The target is a cyclic nucleotide-binding domain-containing protein from Pseudonocardiales: MSSPPAPGLYCVFRRREVVIPAGDQLPYVDEDWADALVVVASGEVDLCCSRGGSRRFGPGSLLFFVGLGLVALRNPGLGPTVLVAHSRS

The starting binder is an antibody Fv: VH: QVQLVQSGAEVKKPGSSVKVSCKASGDTSNIYTSSWVRQAPGQGLEWMGGINLLRGKPNYAPKFQDTVTITADKSTNTVYMEMRSLRSEDTAVYYCASYGYSNDDGDVVAPWGQGTLVTVSS VL: QSALTQPASVSGSPGQSITISCTGTSSDIGDDSEVSWYQQHPGKAPKLMIFDVSERPSGVSNRFSGSKSGNTASLTISGLQVEDEADYYCSSASGIRKIEVFGGGTKLTVL

Backbone model:
Amino acid sequence: MSSPPAPGLYCVFRRREVVIPAGDQLPYVDEDWADALVVVASGEVDLCCSRGGSRRFGPGSLLFFVGLGLVALRNPGLGPTVLVAHSRS
Amino acid sequence: QVQLVQSGAEVKKPGSSVKVSCKASGDTSNIYTSSWVRQAPGQGLEWMGGINLLRGKPNYAPKFQDTVTITADKSTNTVYMEMRSLRSEDTAVYYCASYGYSNDDGDVVAPWGQGTLVTVSS
Amino acid sequence: QSALTQPASVSGSPGQSITISCTGTSSDIGDDSEVSWYQQHPGKAPKLMIFDVSERPSGVSNRFSGSKSGNTASLTISGLQVEDEADYYCSSASGIRKIEVFGGGTKLTVL
């Protein structure tokens, strides 16, 4: 049996799923995704910026959304997109 | 494709207000922001502010923060710009412009309205 | 008032290449800002020619190209044609700062 780690060495993460139905989109604000590491678990997601371009990511993609100037997360596909967010809070 | 049609020309007295409309037609599902840009006679383009069409939240250039209100009506696909306390130097053509992406390949879609002349004279 | 500096005018002959500069601060042209170029013919609304420094929308000729170095963005028009005679504006926008600024504009004359 291993001993517990010393105080101050623990990482505590919350996990949540976000489902975007086919052809649908979510309005984006940084506050909803603060400190989140996001995995595209299934489907595709377009990261849509207020200016510049957009980018499409598929399953297995590892993403950090904050600070990119995003305005929407869009599901371009014919099935649901599932995003799994891992955050400290 | 997206087209923007603005309301007609206006003649105003100093101190009054004007409200210009900008109606979008076509496939607006991926149009995410709209901006207002003015151009005084013989002068360059000046950004006044914009609005996030999904959240309805406007942002303004500091010069216009106190005199301009930008709003959107999702049910009619129309964006409005109201400017108060008009002065003669506010005489300009006022453009609305939108920004978004095509659904097919994510190509940029950036239509402009035809412009609305606002003349402020005593 | 323009926060981005452009030359007032530039001229060239048909078939030549010309470059229009657009200079700002690091916050205007820096890493987190999107630089665009617009073409405006007399009496018409502006048309987007270049976005995100160097990208062309569909339907814009590959004679138009954009670049950035330091705090200066550049629009290059190769194979100049009479129809390219217009006013050209750069702009800088940031989704993070949620502001946009335009340059003062450059009148291109094709001789």

The site centres on target residues Cys48 to Ser54, where a loop carrying Ser50 and Arg51 joins two strands. Beside it lies a patch formed by Gln25, Pro27, Val29, Val71, Ala72 and Arg74. Numbering is sequential along each chain and follows no antibody scheme. All structures and outcomes here are computed, and none has been tested at the bench.

With the starting Fv as the baseline, the first mutant is heavy-chain Tyr32Leu/light-chain Ile96His. Tyr32, in CDR-H1, hydrogen-bonds to target Gln25 and lies against Cys48, Val71 and Ala72, while Ile96, in CDR-L3, touches Gly67. The model suggests that the pair leaves affinity far lower than before. No reliable complex emerges. Leucine lacks tyrosine's ring and hydroxyl, but either substitution could be responsible.

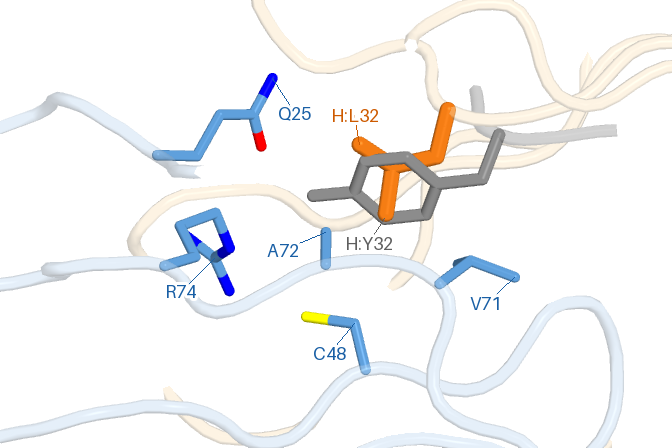
Heavy-chain Tyr32Leu, with the old side chain gray, the new one orange, and target Gln25, Cys48, Val71, Ala72 and Arg74 blue. Throughout, dashed lines are the polar contacts of just the one model drawn; a bond that most other predictions lack is treated as absent in the text.

Heavy-chain Thr33Asn/Gly106Gln alters a CDR-H1 threonine resting on target Ser50 and a CDR-H3 glycine that grazes Ser54. The model says this greatly weakens the interface. It cannot place the Fv convincingly, so we can only guess that a larger side chain crowds the site or that CDR-H3 needs glycine's flexibility.

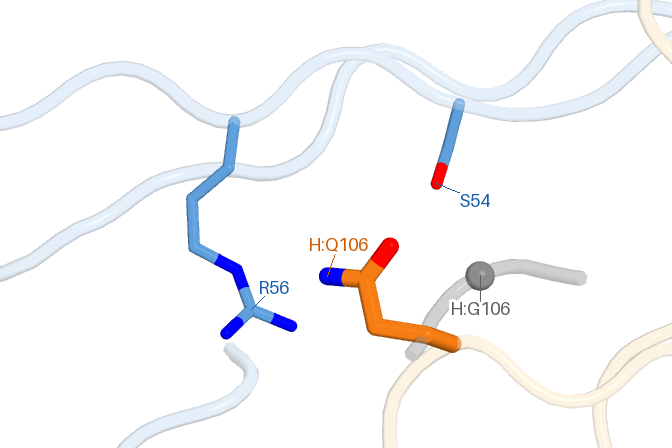
Heavy-chain Gly106Gln with target Ser54 and Arg56.

Next is heavy-chain Tyr101Phe/light-chain Glu100Gly. Tyr101, in CDR-H3, lies along the target loop and hydrogen-bonds to the backbone of Cys49, Gly52 and Gly53. Glu100, in CDR-L3, forms a salt bridge with target Arg51. If these substitutions are made, predicted binding is much poorer. The binding mode becomes uncertain, plausibly because a hydroxyl and a carboxylate vanish together.

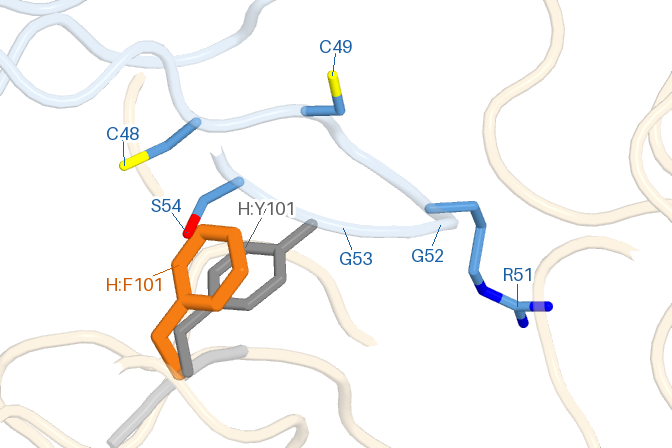
Heavy-chain Tyr101Phe, laid onto the baseline pose, with target Cys48, Cys49 and Arg51 to Ser54.

Heavy-chain Leu54Glu/light-chain Phe51Asn replaces a CDR-H2 leucine against target Pro27 and Ala72, and a framework phenylalanine against Gly52. In short, the prediction is much better binding, and this becomes the baseline. The Fv shifts, with Glu54 lying on Pro27 and Val29 and Asn51 hydrogen-bonding to the backbone of Arg51. Heavy-chain Ser35 gains a hydrogen bond to Arg51, Ser29 loses its bond to Gln25, and Tyr32 trades Cys48 for Pro27. An amide may suit the loop's exposed backbone better than a ring does, but the paired substitutions and the movement prevent us from assigning credit.

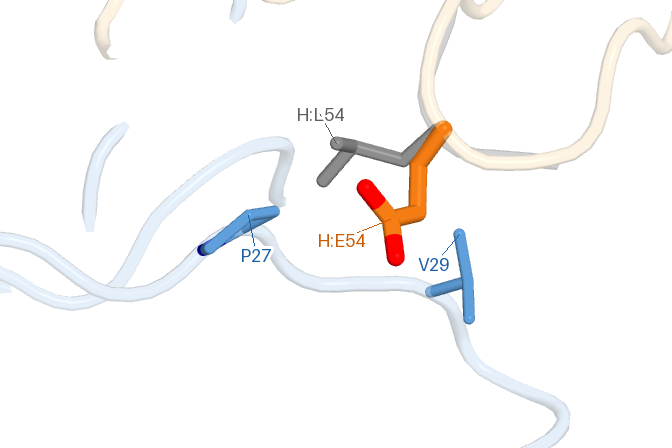
Heavy-chain Leu54Glu with target Pro27 and Val29, the old binder laid onto the new pose.

Heavy-chain Glu54Phe/light-chain Ile96Asn changes that glutamate on Pro27 and Val29, along with the isoleucine, which now touches target Leu68. The model suggests a steep fall in affinity. Phe54 adds Tyr28 to its contacts and heavy-chain Lys57 pairs with target Glu31, while Asn96 only skims Gly67. Light-chain Glu34 and Asn51, however, lose hydrogen bonds to Ser50 and Arg51, respectively. Gains at the edge apparently do not make up for a looser hold on the loop.

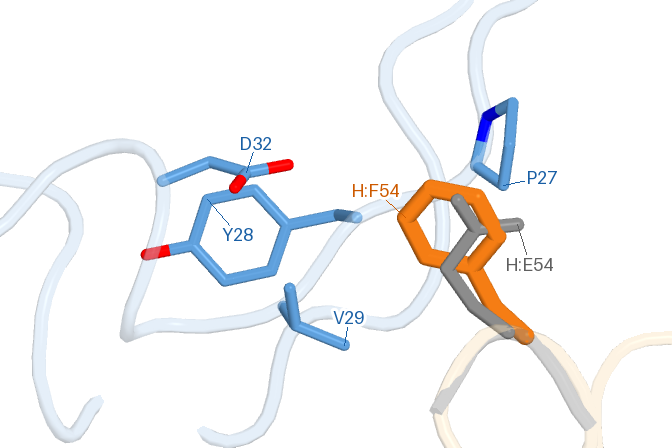
Heavy-chain Glu54Phe with target Pro27, Tyr28, Val29 and Asp32.

Light-chain Ala93Phe enlarges a CDR-L3 residue that touches target Arg51. The model has it strengthening the interface, and it joins the baseline. Phe93 covers both Ser50 and Arg51. Light-chain Glu34 gains contact with Cys49 but gives up a hydrogen bond to Ser50, and Ile96 leaves Leu68. The ring probably fills space that alanine leaves empty, and aromatic faces make good partners for arginine.

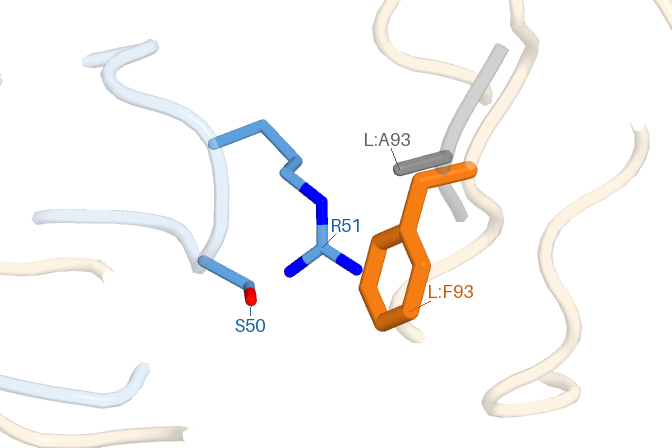
Light-chain Ala93Phe with target Ser50 and Arg51.

Heavy-chain Tyr99Trp/Tyr101Lys swaps both CDR-H3 tyrosines, the first lying against target Arg51 and the second against Cys48, Cys49 and Gly52. With these in place, binding is expected to be poorer. Trp99 still meets Arg51, but Lys101 loses Cys49 and the hydrogen bond to Gly53, and light-chain Glu34 loses its bond to Gly52. A flexible lysine may fit the loop less well, though the tryptophan could contribute.

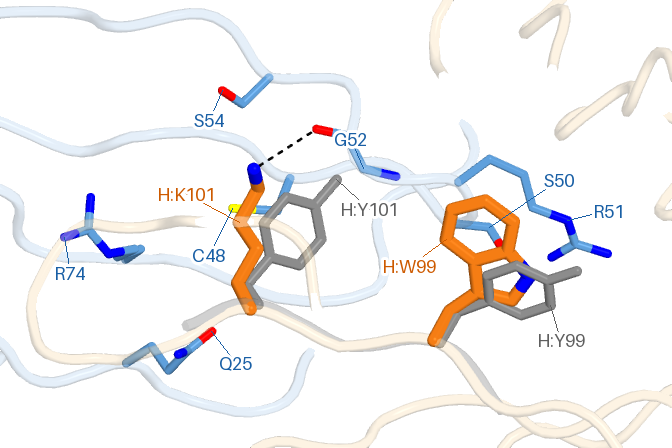
Heavy-chain Tyr99Trp/Tyr101Lys with target Gln25, Cys48, Ser50, Arg51, Gly52, Ser54 and Arg74.

Heavy-chain Lys57Val/light-chain Glu100Tyr changes a CDR-H2 lysine with no lasting target contact and the glutamate paired with Arg51. The prediction here is much worse binding. The model finds no dependable arrangement, and the missing salt bridge is the more obvious suspect.

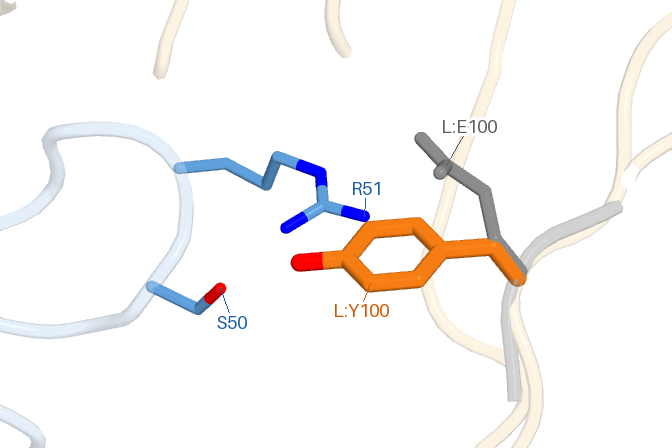
Light-chain Glu100Tyr, laid onto the baseline pose, with target Ser50 and Arg51.

Light-chain Glu100Ile changes the partner of Arg51 on its own. The model suggests that affinity ends up far below the baseline. Again there is no credible complex, and this time one substitution suffices. Arg51 is surrounded by binder residues and probably needs a countercharge, which glycine, tyrosine and isoleucine all lack.

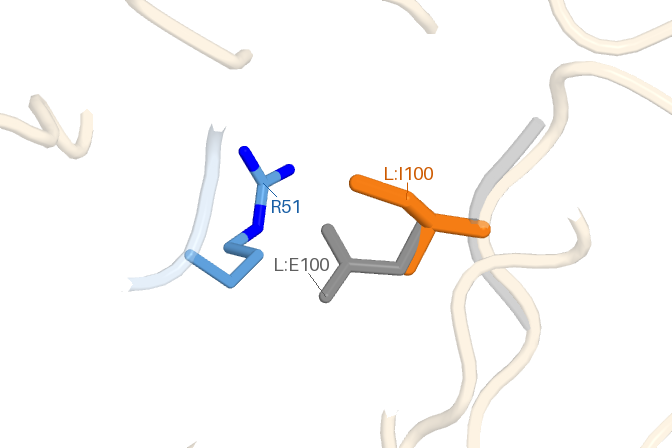
Light-chain Glu100Ile, laid onto the baseline pose, with target Arg51.

Heavy-chain Tyr32Ala/Ser102Leu removes the tyrosine that bonds to target Gln25 and covers Pro27, Val71 and Ala72. It also enlarges a CDR-H3 serine at the fringe of Gln25 and Arg74. According to the model, the interface is severely weakened. The Fv has no well-defined position. Alanine would leave the hydrophobic patch uncovered, and leucine might crowd its polar neighbours.

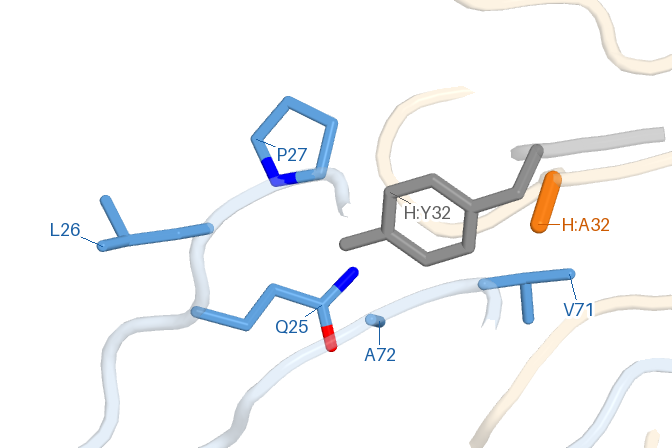
Heavy-chain Tyr32Ala with target Gln25, Leu26, Pro27, Val71 and Ala72.

Light-chain Glu34Tyr/Glu100Tyr replaces the salt-bridging glutamate and another in CDR-L1, which touches target Cys49 and Arg51 and hydrogen-bonds to the backbone from Ser50 to Gly53. If both go, modelled binding is far poorer. No trustworthy pose remains. Losing Glu100 could account for that alone, so we learn little about Glu34.

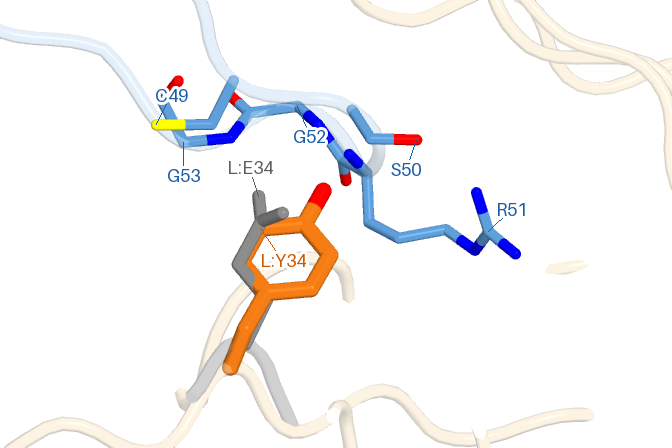
Light-chain Glu34Tyr, laid onto the baseline pose, with target Cys49 to Gly53.

Heavy-chain Tyr32Ile is a lone substitution of the tyrosine spanning target Gln25, Pro27, Val71 and Ala72. The computed verdict is much worse binding. Ile32 retains only Val71, while heavy-chain Asn30 and Asn103 lose Gln25 and Tyr101 loses Cys49. Hydrophobicity alone seems insufficient. The position probably needs tyrosine's reach and hydroxyl, which fits the leucine and alanine mutants too.

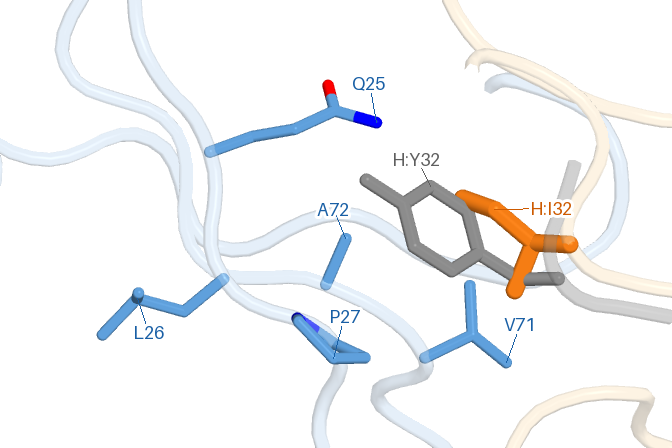
Heavy-chain Tyr32Ile with target Gln25, Leu26, Pro27, Val71 and Ala72.

Heavy-chain Val108Leu/light-chain Glu55Lys alters a CDR-H3 valine against target Gly52 and a CDR-L2 glutamate with no persistent contact. The model suggests higher affinity, and both are carried into the baseline. Leu108 reaches Arg51 as well as Gly52, and Lys55 hydrogen-bonds to the Gly52 backbone. Light-chain Asp52 also settles against Gly52, although Glu34 loses its bond to the Ser50 backbone. Leucine's extra length and lysine's ability to donate a hydrogen bond could each help.

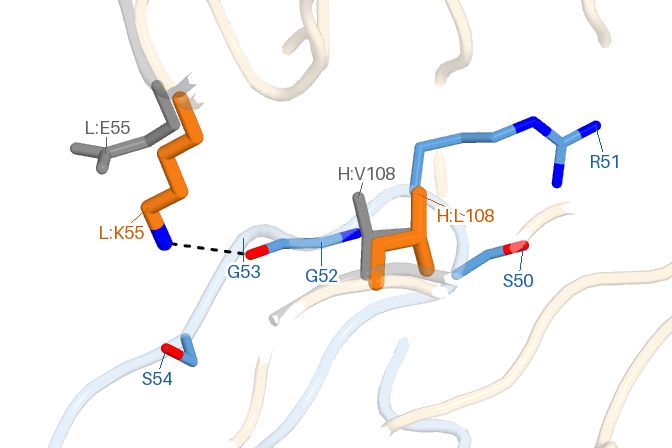
Heavy-chain Val108Leu and light-chain Glu55Lys with target Ser50 to Ser54.

Heavy-chain Tyr101Thr/light-chain Gly95His shortens the tyrosine bonded to the target loop and adds a side chain to a CDR-L3 glycine that brushes Gly69. The model says the interface becomes much weaker. Thr101 bonds to Gln25 but no longer reaches the loop, His95 meets Cys49, and light-chain Asp52 loses Gly52. Like the phenylalanine and lysine mutants, this points to a need for a long, rigid hydrogen-bonding residue at 101, though each includes a second substitution.

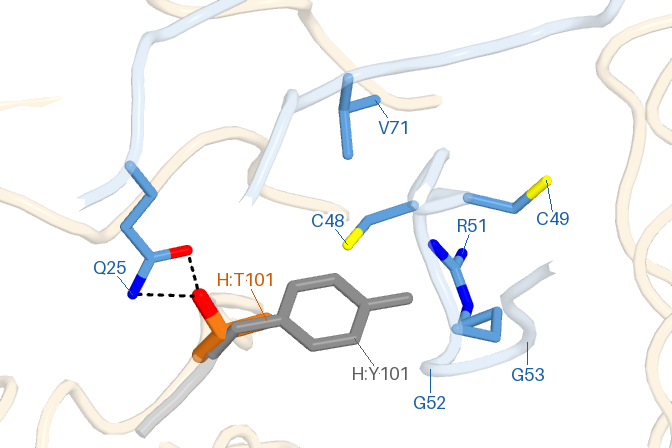
Heavy-chain Tyr101Thr with target Gln25, Cys48, Cys49, Arg51, Gly52, Gly53 and Val71.

Light-chain Ser36His/Asp52Gly changes a CDR-L1 serine just within reach of target Arg51 and a CDR-L2 aspartate against Gly52 and Gly53. With this pair, predicted binding is poorer. His36 presses against Arg51, Gly52 of the light chain makes only glancing contact, and light-chain Glu34 loses its hold on target Arg51 and its bond to target Gly52. Histidine may displace Glu34, or removing the aspartate may leave the loop less supported.

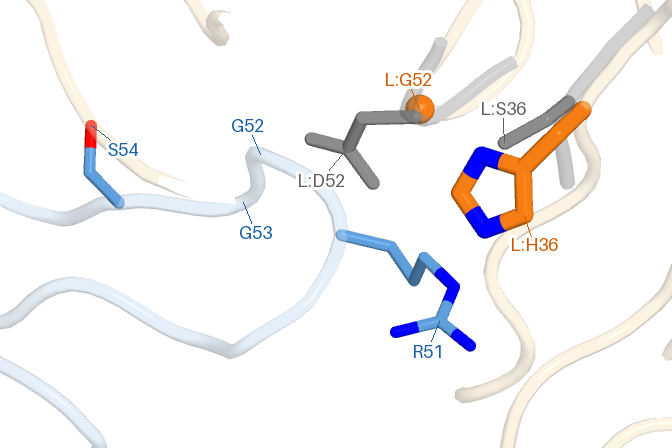
Light-chain Ser36His/Asp52Gly with target Arg51 to Ser54.

Light-chain Lys98Pro affects a CDR-L3 residue that does not consistently touch the target. The prediction is essentially no change in binding, so the baseline stands. Proline makes no lasting contact either, and the CDR seems to tolerate its constrained backbone.

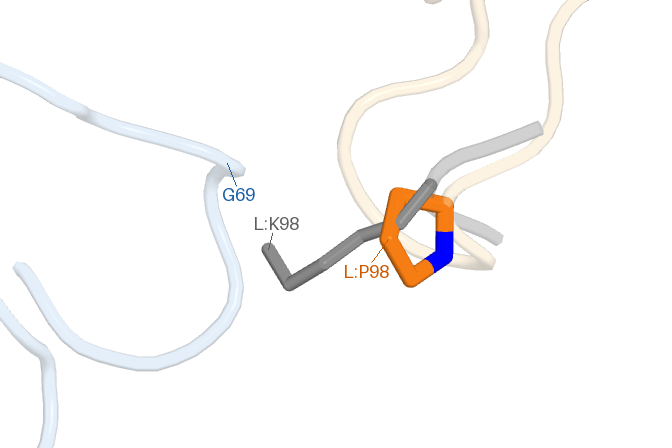
Light-chain Lys98Pro with target Gly69.

Light-chain Ser36Asn changes only the serine at the edge of target Arg51. The model suggests that affinity stays about where it was, and the serine is kept. Asn36 makes fuller contact with Arg51 while light-chain Asp52 loses Gly52, so gain and loss may cancel.

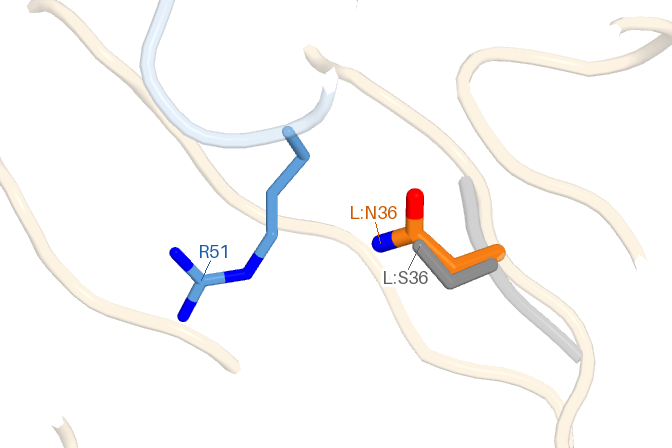
Light-chain Ser36Asn with target Arg51.

The best design carries heavy-chain Leu54Glu/Val108Leu and light-chain Phe51Asn/Glu55Lys/Ala93Phe. It has a confidently modelled interface and is predicted to bind far better than the starting Fv.

Its sequence is: VH: QVQLVQSGAEVKKPGSSVKVSCKASGDTSNIYTSSWVRQAPGQGLEWMGGINLERGKPNYAPKFQDTVTITADKSTNTVYMEMRSLRSEDTAVYYCASYGYSNDDGDLVAPWGQGTLVTVSS VL: QSALTQPASVSGSPGQSITISCTGTSSDIGDDSEVSWYQQHPGKAPKLMINDVSKRPSGVSNRFSGSKSGNTASLTISGLQVEDEADYYCSSFSGIRKIEVFGGGTKLTVL

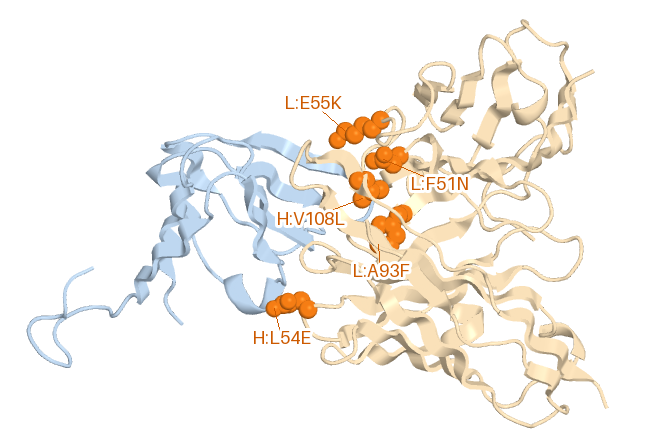
The final complex, with the target pale blue, the binder pale orange and the side chains that differ from the start as orange spheres.

The predictions favor a binder that encloses target Arg51, with a carboxylate at light-chain 100 and an aromatic ring at light-chain 93, each supported by a single substitution. They also favor tyrosine at heavy-chain 32, bonding to Gln25 while covering Pro27, Val71 and Ala72. With less direct evidence, they favor hydrogen-bond partners for the loop's backbone, namely heavy-chain Tyr101 and light-chain Glu34, Asn51 and Lys55, along with heavy-chain Leu108 beside the loop and Glu54 over Pro27 and Val29. Light-chain 98 tolerates proline and light-chain 36 tolerates asparagine, without benefit. The things to avoid are removing the countercharge to Arg51, trading away the tyrosines at heavy-chain 32 and 101, and adding peripheral contacts at the cost of hydrogen bonds to the loop.